An arginine near the C-terminus is the most distinctive residue of this site, a long, positively charged side chain beside a stretch of valines, leucine and tyrosines. The target is a Por secretion system C-terminal sorting domain-containing protein from Bacteroidaceae, possibly just one domain of it, and the binder is a nanobody. Every structure and change in binding described here comes from a computational model, and none has been measured.

Target sequence: MDKRSNKTFEFQLDTEKGVLCLSDLLINTMVYLYNDNGYLQVKELCISSSLTLELPKRGTYVLVILHPASEVVVRRIIY

Starting nanobody: QVQLVESGGGLVQPGRSLRLSCAASGYRFMIVYGAWYRQAPGKQRELVASILLGGITKYADSVKGRFTISRDNGKNTVYLQMNSLKPEDTAVYYCNVDTEDYWGQGTQVTVSS

Folding the sequences together gives this model.
């Protein structure tokens, strides 16, 4: 059971430009983005409430959101 | 169809070790996040350990220094090495992958003198 009652962020994908926008992040959130083969594409410490990520090509990605005050979030992003 | 199969539990004396395995058959994605939970009778399921692809780990305070989570990317398998087992570690252990809502039957660990 996914405990989304504590949801702390939003994301939106611009499917034309391949841009993933994260908002409402807790400060000091770590954001990881993996491609479908498990290679790390992005590792960012977010120092604001938002982060914009470019997806280099069409495909499936795995977004992981880590913060000590929150449960981990893992989401698949299809571009 | 995705099946999580936990194994490696058993009845052991305090101070002994067990190694748990979790296989995610039918799961077509590479596991990026693996976790072990446990549930003792009458208690809520609690996170024991988690591991992110790339090696970042987290442990419950009660198991830190005694348990080690690991993963095998090639077999889509997550492991929990449990050393210095105590009676309070007695529980059914469940694995979880990528925070998906798939759960197996778990594997019973009983630590009793």
């Amino acid at each position: 059971m996914d405990k989304r009652s504590n949801k702390t962020f939003e994301f939106q994908l611009d499917t034309e430009k391949g841009v993933l926008c994260l908002s409402d992040l807790l400060i000091n959130t770590m954001v990881y983005l993996y491609n479908d083969n498990g290679y790390l594409q992005v590792k960012e410490l977010c120092i604001s409430s938002s982060l914009t990520l470019e997806l280099p090509k069409r495909g499936t990605y795995v977004l992981v959101i880590l913060h000590p005050a929150s449960e981990v979030v893992v989401r698949r992003i299809i571009y | 169809q995705v099946q999580l199969v936990e194994s490696g539990g058993g009845l052991v004396q305090p101070g002994r070790s067990l190694r748990l395995s979790c296989a995610a058959s039918g799961y077509r994605f590479m596991i990026v996040y693996g976790a072990w939970y446990r549930q003792a009778p009458g208690k809520q399921r609690e996170l024991v350990a988690s591991i992110l692809l790339g090696g970042i780990t987290k442990y419950a305070d009660s198991v830190k220094g005694r348990f080690t989570i690991s993963r095998d990317n090639g077999k889509n398998t997550v492991y929990l090495q449990m050393n210095s087992l105590k009676p309070e570690d007695t529980a059914v252990y469940y694995c979880n992958v990528d925070t998906e809502d798939y759960w197996g039957q778990g594997t019973q660990v009983t630590v009793s003198s």

Residues are numbered sequentially along each chain, without an antibody numbering scheme. The arginine is target R76, which lies on the strands along with Y32, Y34, K43, V62, V64, L66 and V74. Target loops supply D36 to G38, H67, P68, S70 and V72. All substitutions are in the nanobody, and each variant is compared with the parent sequence, the best design up to that point.

The first variant, L53->Y in CDR2, is disfavored by the calculation. Binder L53 rests against target Y34 and G38 and hydrogen-bonds to Y34 through its backbone. With tyrosine the model cannot place the nanobody reliably, perhaps because a rigid ring fits poorly so close to the target's backbone.

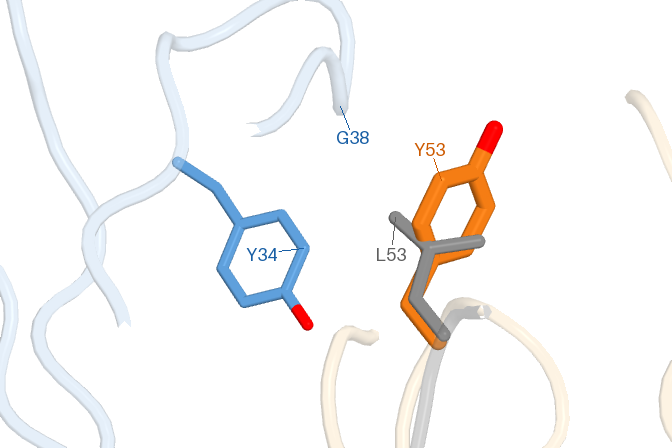
L53->Y beside target Y34 and G38, with the old side chain in gray, the new one in orange and target residues in blue. In every panel, a dashed line is a polar contact in that particular model; the description keeps to bonds found in a majority of the models.

With M30->I and I56->D, predicted affinity increases. Isoleucine in CDR1 lies against target N37, as methionine did. In CDR2, I56 only leaned on target Y32, whereas aspartate hydrogen-bonds to it and forms a salt bridge with target K43. This polar pairing is the likelier source of the gain, though neither substitution is tested alone. Both enter the parent sequence.

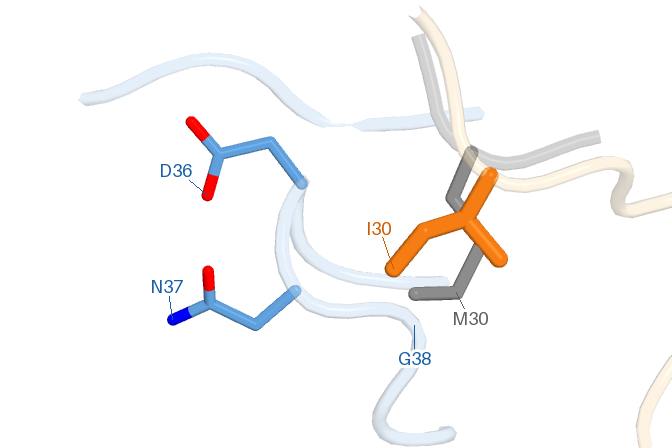
M30->I next to target D36, N37 and G38.

G54->D brings a large predicted loss. Binder G54 has no persistent contact with the target, yet the variant has no dependable pose, so contacts cannot explain the result. Glycine may permit a CDR2 turn, or a close approach, that aspartate hinders.

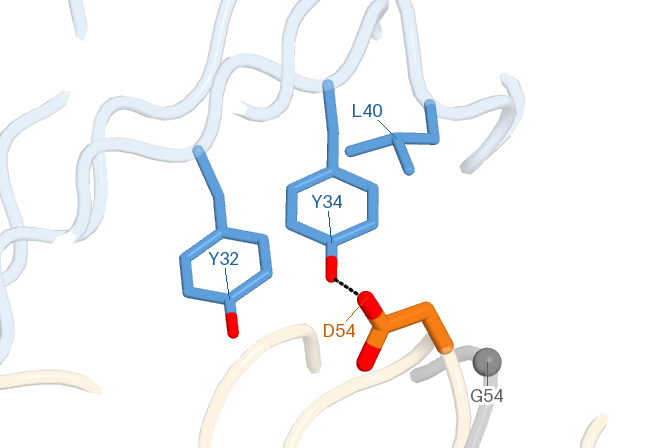
G54->D near target Y32, Y34 and L40.

Combining F29->G, D56->G and D98->Q is inferior by the score. Binder F29 lay against target R76, while glycine only grazes D36. Position 56 loses its bonds to target Y32 and K43, and in CDR3, glutamine gives up the salt bridge to R76 and merely brushes V62 and V74. The nanobody shifts, breaking the hydrogen bond from its Y27 to target R76 and bringing its R28 near that like charge. The blame cannot be divided among the substitutions.

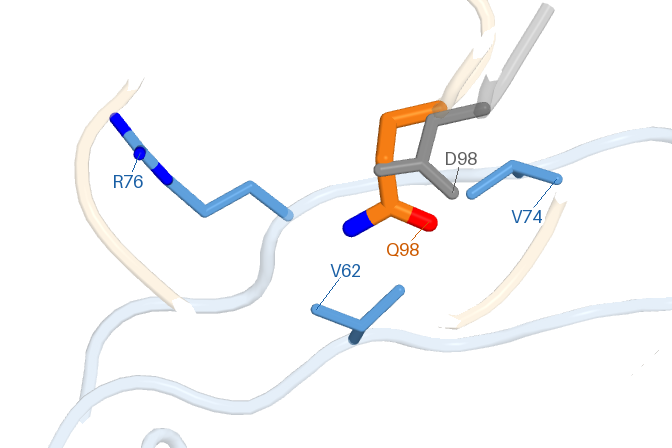
D98->Q with target V62, V74 and R76.

The calculation favors F29->H, S50->I and T99->N together. Histidine keeps a ring against target R76, and position 50 makes no lasting contact before or after. Threonine touched target V74, and asparagine adds a hydrogen bond to the backbone of V72 while contacting both valines. Binder D56 also settles against target Y32. The credit belongs to the set, which is carried forward.

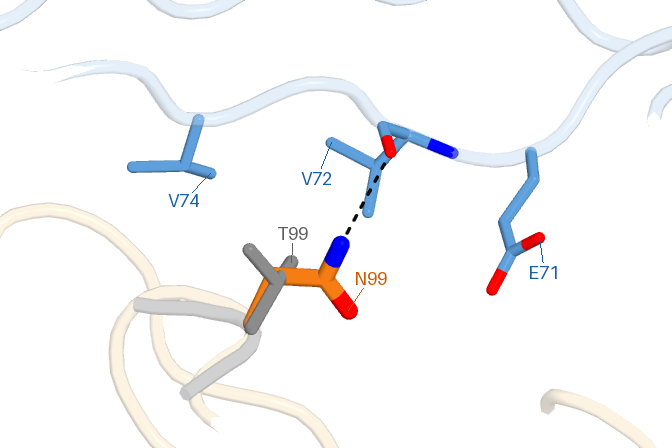
T99->N beside target E71, V72 and V74.

Predicted affinity decreases sharply with Y27->S, L52->R and D56->T. In the parent sequence, Y27 hydrogen-bonds to target R76, L52 covers target Y32 and L66, and D56 pairs with target Y32 and K43. The variant finds no trustworthy pose. Shortening Y27, putting a charge on a nonpolar patch and removing the acid could each contribute.

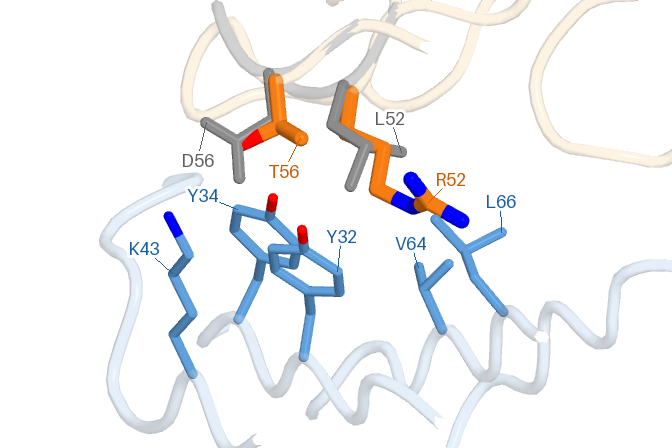
L52->R and D56->T, laid onto the parent's pose, with target Y32, Y34, K43, V64 and L66.

Y33->M, in CDR1, yields a predicted gain. Both side chains sit on target V72 and V74, but flexible methionine may fit the branched valines better than a flat ring. Elsewhere, binder K58 gains hydrogen bonds to the backbone of target H67 and S70, and binder E100 regains the salt bridge to target R76 that it had at the start. This suggests that the whole nanobody seats better, and M33 joins the parent sequence.

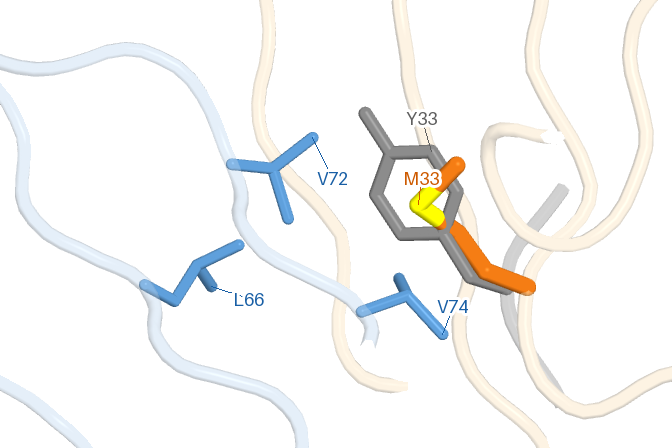
Y33->M against target L66, V72 and V74.

L53->M with N99->G leaves predicted affinity essentially unchanged. Methionine reproduces leucine's contacts with target Y34 and G38, including the backbone hydrogen bond. Glycine loses the bond to target V72 and scarcely reaches V74, and binder I30 slips off target G38. Unless the substitutions offset each other, the asparagine's hydrogen bond is dispensable. The parent sequence is kept.

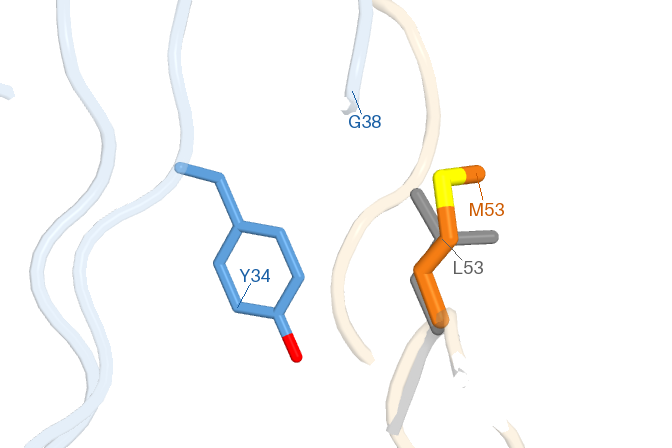
L53->M beside target Y34 and G38.

Y27->R, in CDR1, produces a predicted loss. Tyrosine hydrogen-bonds to target R76, and arginine replaces that bond with a nearby positive charge. Both the missing bond and repulsion are plausible causes.

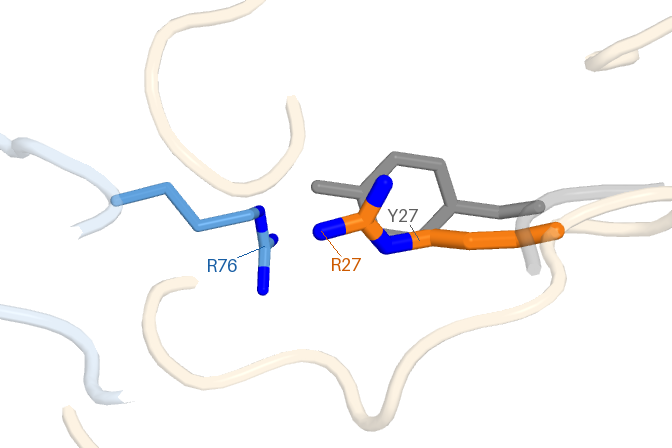
Y27->R near target R76.

H29->E with I30->N is inferior by the score. Glutamate trades histidine's packing on target R76 for a salt bridge. Isoleucine lay against target N37 and G38, while asparagine bonds to the N37 backbone and still touches G38. Binder N99 loses its bond to target V72. New polar contacts must pay for the water they displace, and these may not compensate for the lost packing.

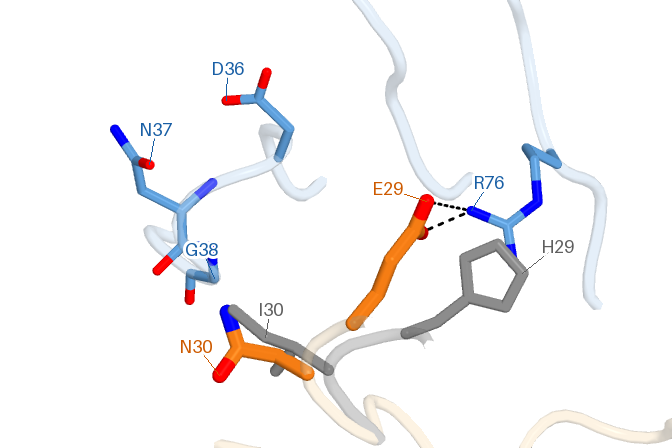
I30->N and H29->E with target D36, N37, G38 and R76.

The calculation strongly disfavors V32->I, D98->E and N99->T. Binder I32 contacts target Y34 and V62 as valine did, and E98 keeps the bridge to target R76 while also touching V74. Threonine at 99 loses hold of target V72 and V74. Beyond these positions, binder I30 leaves target G38, L53 stops packing on Y34, and E100 loses R76. Even conservative enlargements may pry a close fit apart, though no single cause is isolated.

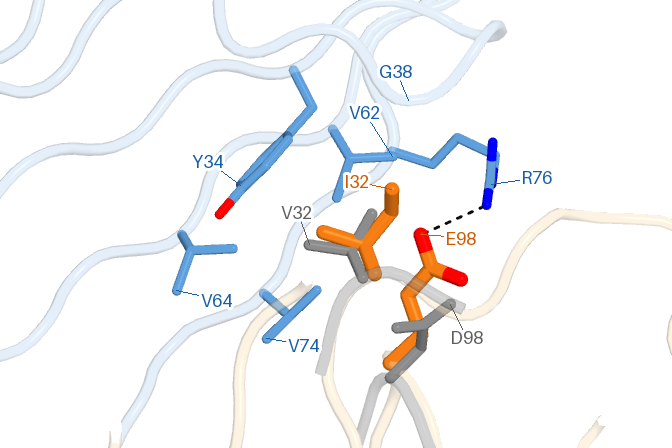
V32->I and D98->E with target Y34, G38, V62, V64, V74 and R76.

A large predicted loss follows H29->Y and N99->I. Tyrosine lies on target R76 as histidine did, but isoleucine keeps neither of asparagine's contacts with target V72 and V74. Binder E100 gains a bridge to target R75, while I30, M33 and I50 lose target G38, V72 and L66, respectively. Since glycine at 99 was tolerated in another variant, disturbed packing is a likelier explanation than the missing hydrogen bond alone.

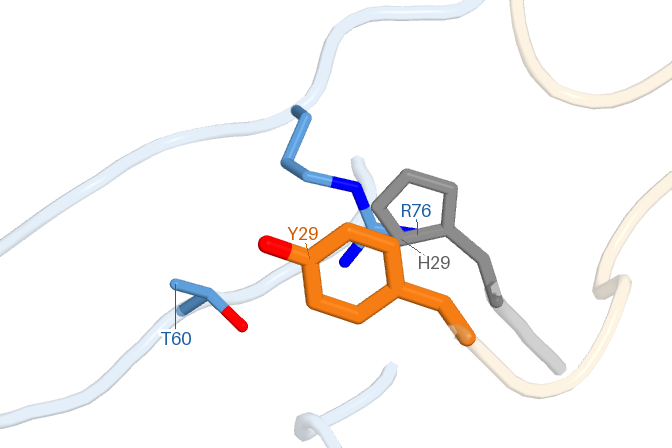
H29->Y near target T60 and R76.

For I50->V, in CDR2, the calculation shows no real difference. In the current parent sequence, I50 reaches target L66 and V72, and the shorter valine keeps only V72. The L66 contact seems to add little, and isoleucine stays.

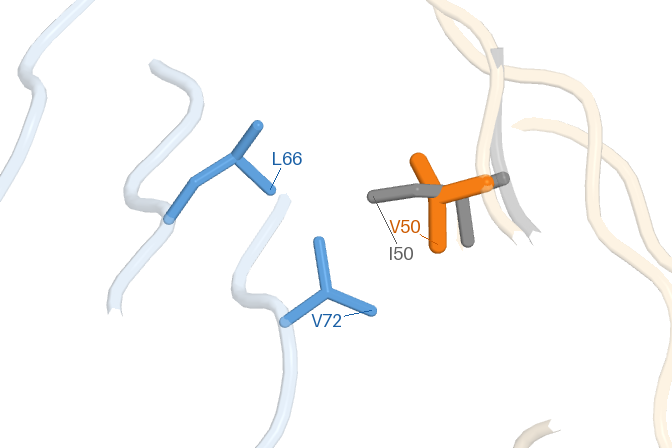
I50->V beside target L66 and V72.

With H29->W, L53->M and D98->L, predicted affinity decreases steeply. No reliable pose remains to compare with the parent's, where H29 and D98 engage target R76 and L53 meets target Y34 and G38. M53 was tolerated earlier, so suspicion falls on the bulky tryptophan and the loss of the acid.

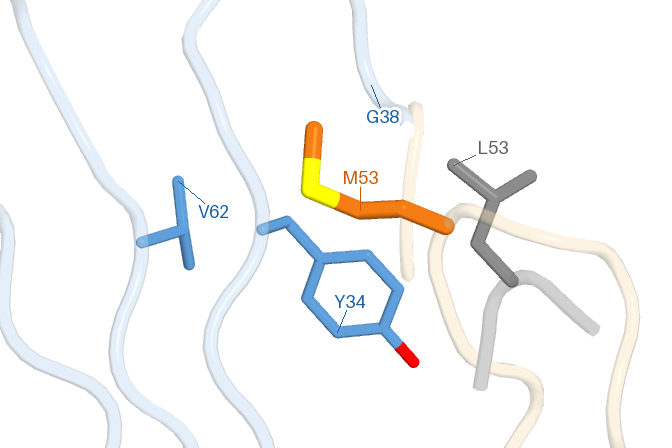
L53->M with target Y34, G38 and V62.

I50->V, L52->K and D98->N give a far inferior variant by the score. The parent's I50 covers target L66 and V72, L52 covers Y32 and V64, and D98 bridges to R76, but the variant cannot be placed with confidence. V50 alone was neutral, which points to the lysine on a nonpolar surface, the neutralized aspartate, or both.

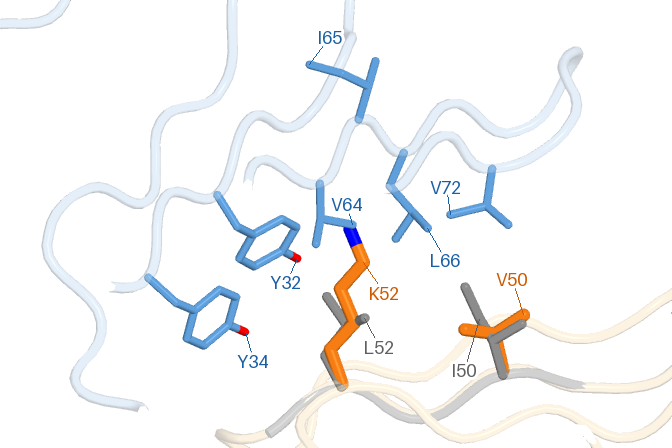
L52->K and I50->V, laid onto the parent's pose, with target Y32, Y34, V64, I65, L66 and V72.

D56->S with N99->D is heavily disfavored by the calculation, and its pose is uncertain. Serine cannot replace the salt bridge from D56 to target K43. If asparagine donates its hydrogen bond to the target V72 backbone, aspartate cannot do the same, and it would also put a charge beside V74. Either substitution could be responsible.

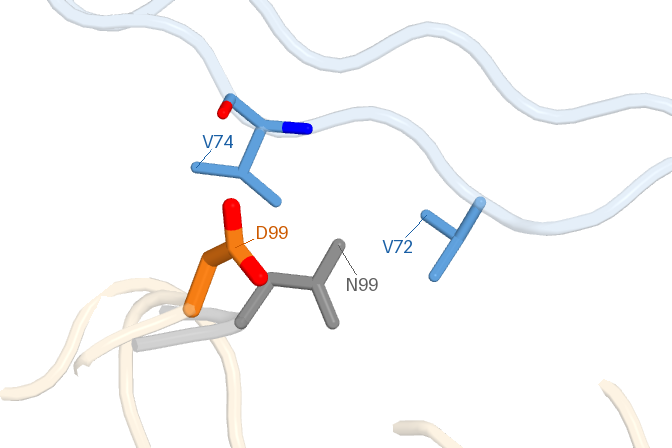
N99->D, laid onto the parent's pose, beside target V72 and V74.

Y27->K with I30->F results in a predicted loss. Lysine gives up tyrosine's hydrogen bond to target R76 and finds no stable partner. Phenylalanine extends isoleucine's contacts with target N37 and G38 to D36, while binder I50 loses target L66. The wider contact apparently does not make up for what is lost.

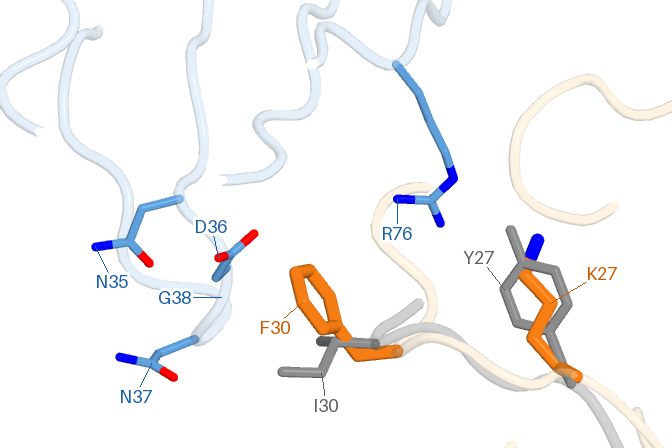
I30->F and Y27->K with target N35, D36, N37, G38 and R76.

Predicted affinity decreases with Y27->R and I30->W. Tryptophan meets target N37 and G38 as isoleucine did, but arginine makes no lasting contact in place of tyrosine's bond, and binder H29 comes off target R76. Y27->R was already disfavored alone, so tryptophan's own effect is unclear.

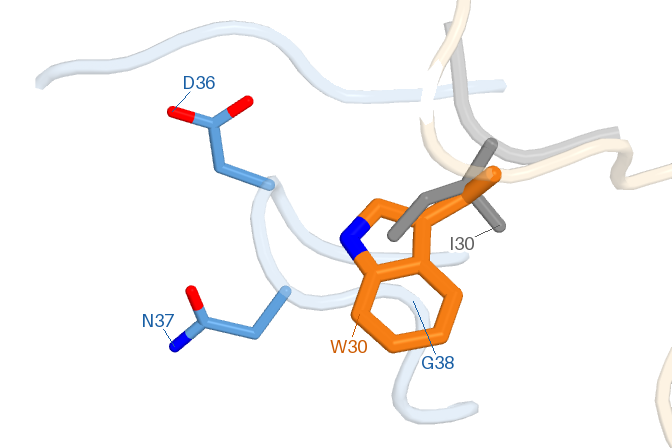
I30->W next to target D36, N37 and G38.

The best design overall is the one reached with Y33->M, which also carries F29->H, M30->I, S50->I, I56->D and T99->N. Its interface is modelled with confidence, and it is far superior to the start by the score.

Final nanobody: QVQLVESGGGLVQPGRSLRLSCAASGYRHIIVMGAWYRQAPGKQRELVAIILLGGDTKYADSVKGRFTISRDNGKNTVYLQMNSLKPEDTAVYYCNVDNEDYWGQGTQVTVSS

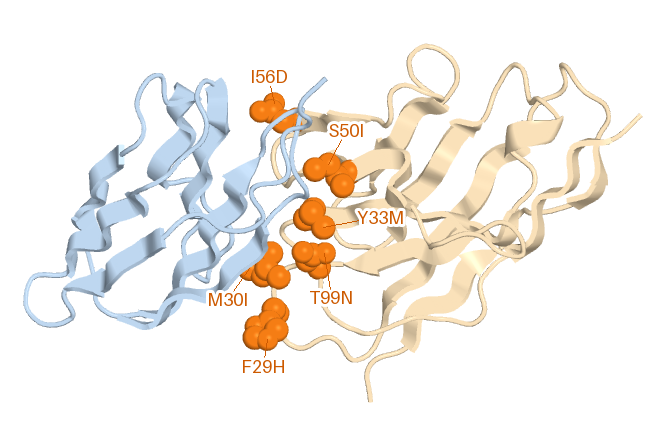
The final complex, with the target in pale blue, the nanobody in pale orange and side chains that differ from the start as orange spheres.

The predictions favor a binder that surrounds target R76 with a hydrogen-bonding tyrosine at 27, a modest ring at 29 and acids at 98 and 100. At the polar patch formed by target Y32 and K43, they favor aspartate at binder position 56. Across the nonpolar surface they prefer moderately sized aliphatic side chains: V32 on target Y34 and V62, M33 on V72 and V74, isoleucine or valine at 50 by V72, L52 on Y32 and V64, and leucine or perhaps methionine at 53 on Y34 and G38. Along the target's loops, binder I30 rests on N37 and G38, K58 bonds to the backbone of H67 and S70, and N99 bonds to that of V72, though glycine appears tolerable at 99.

The clearest things to avoid, each disfavored on its own, are arginine at binder position 27, tyrosine at 53 and aspartate at 54. Evidence from combined substitutions also argues against a positive charge at 52, against removing the acids at 56 or 98, and against isoleucine or aspartate at 99.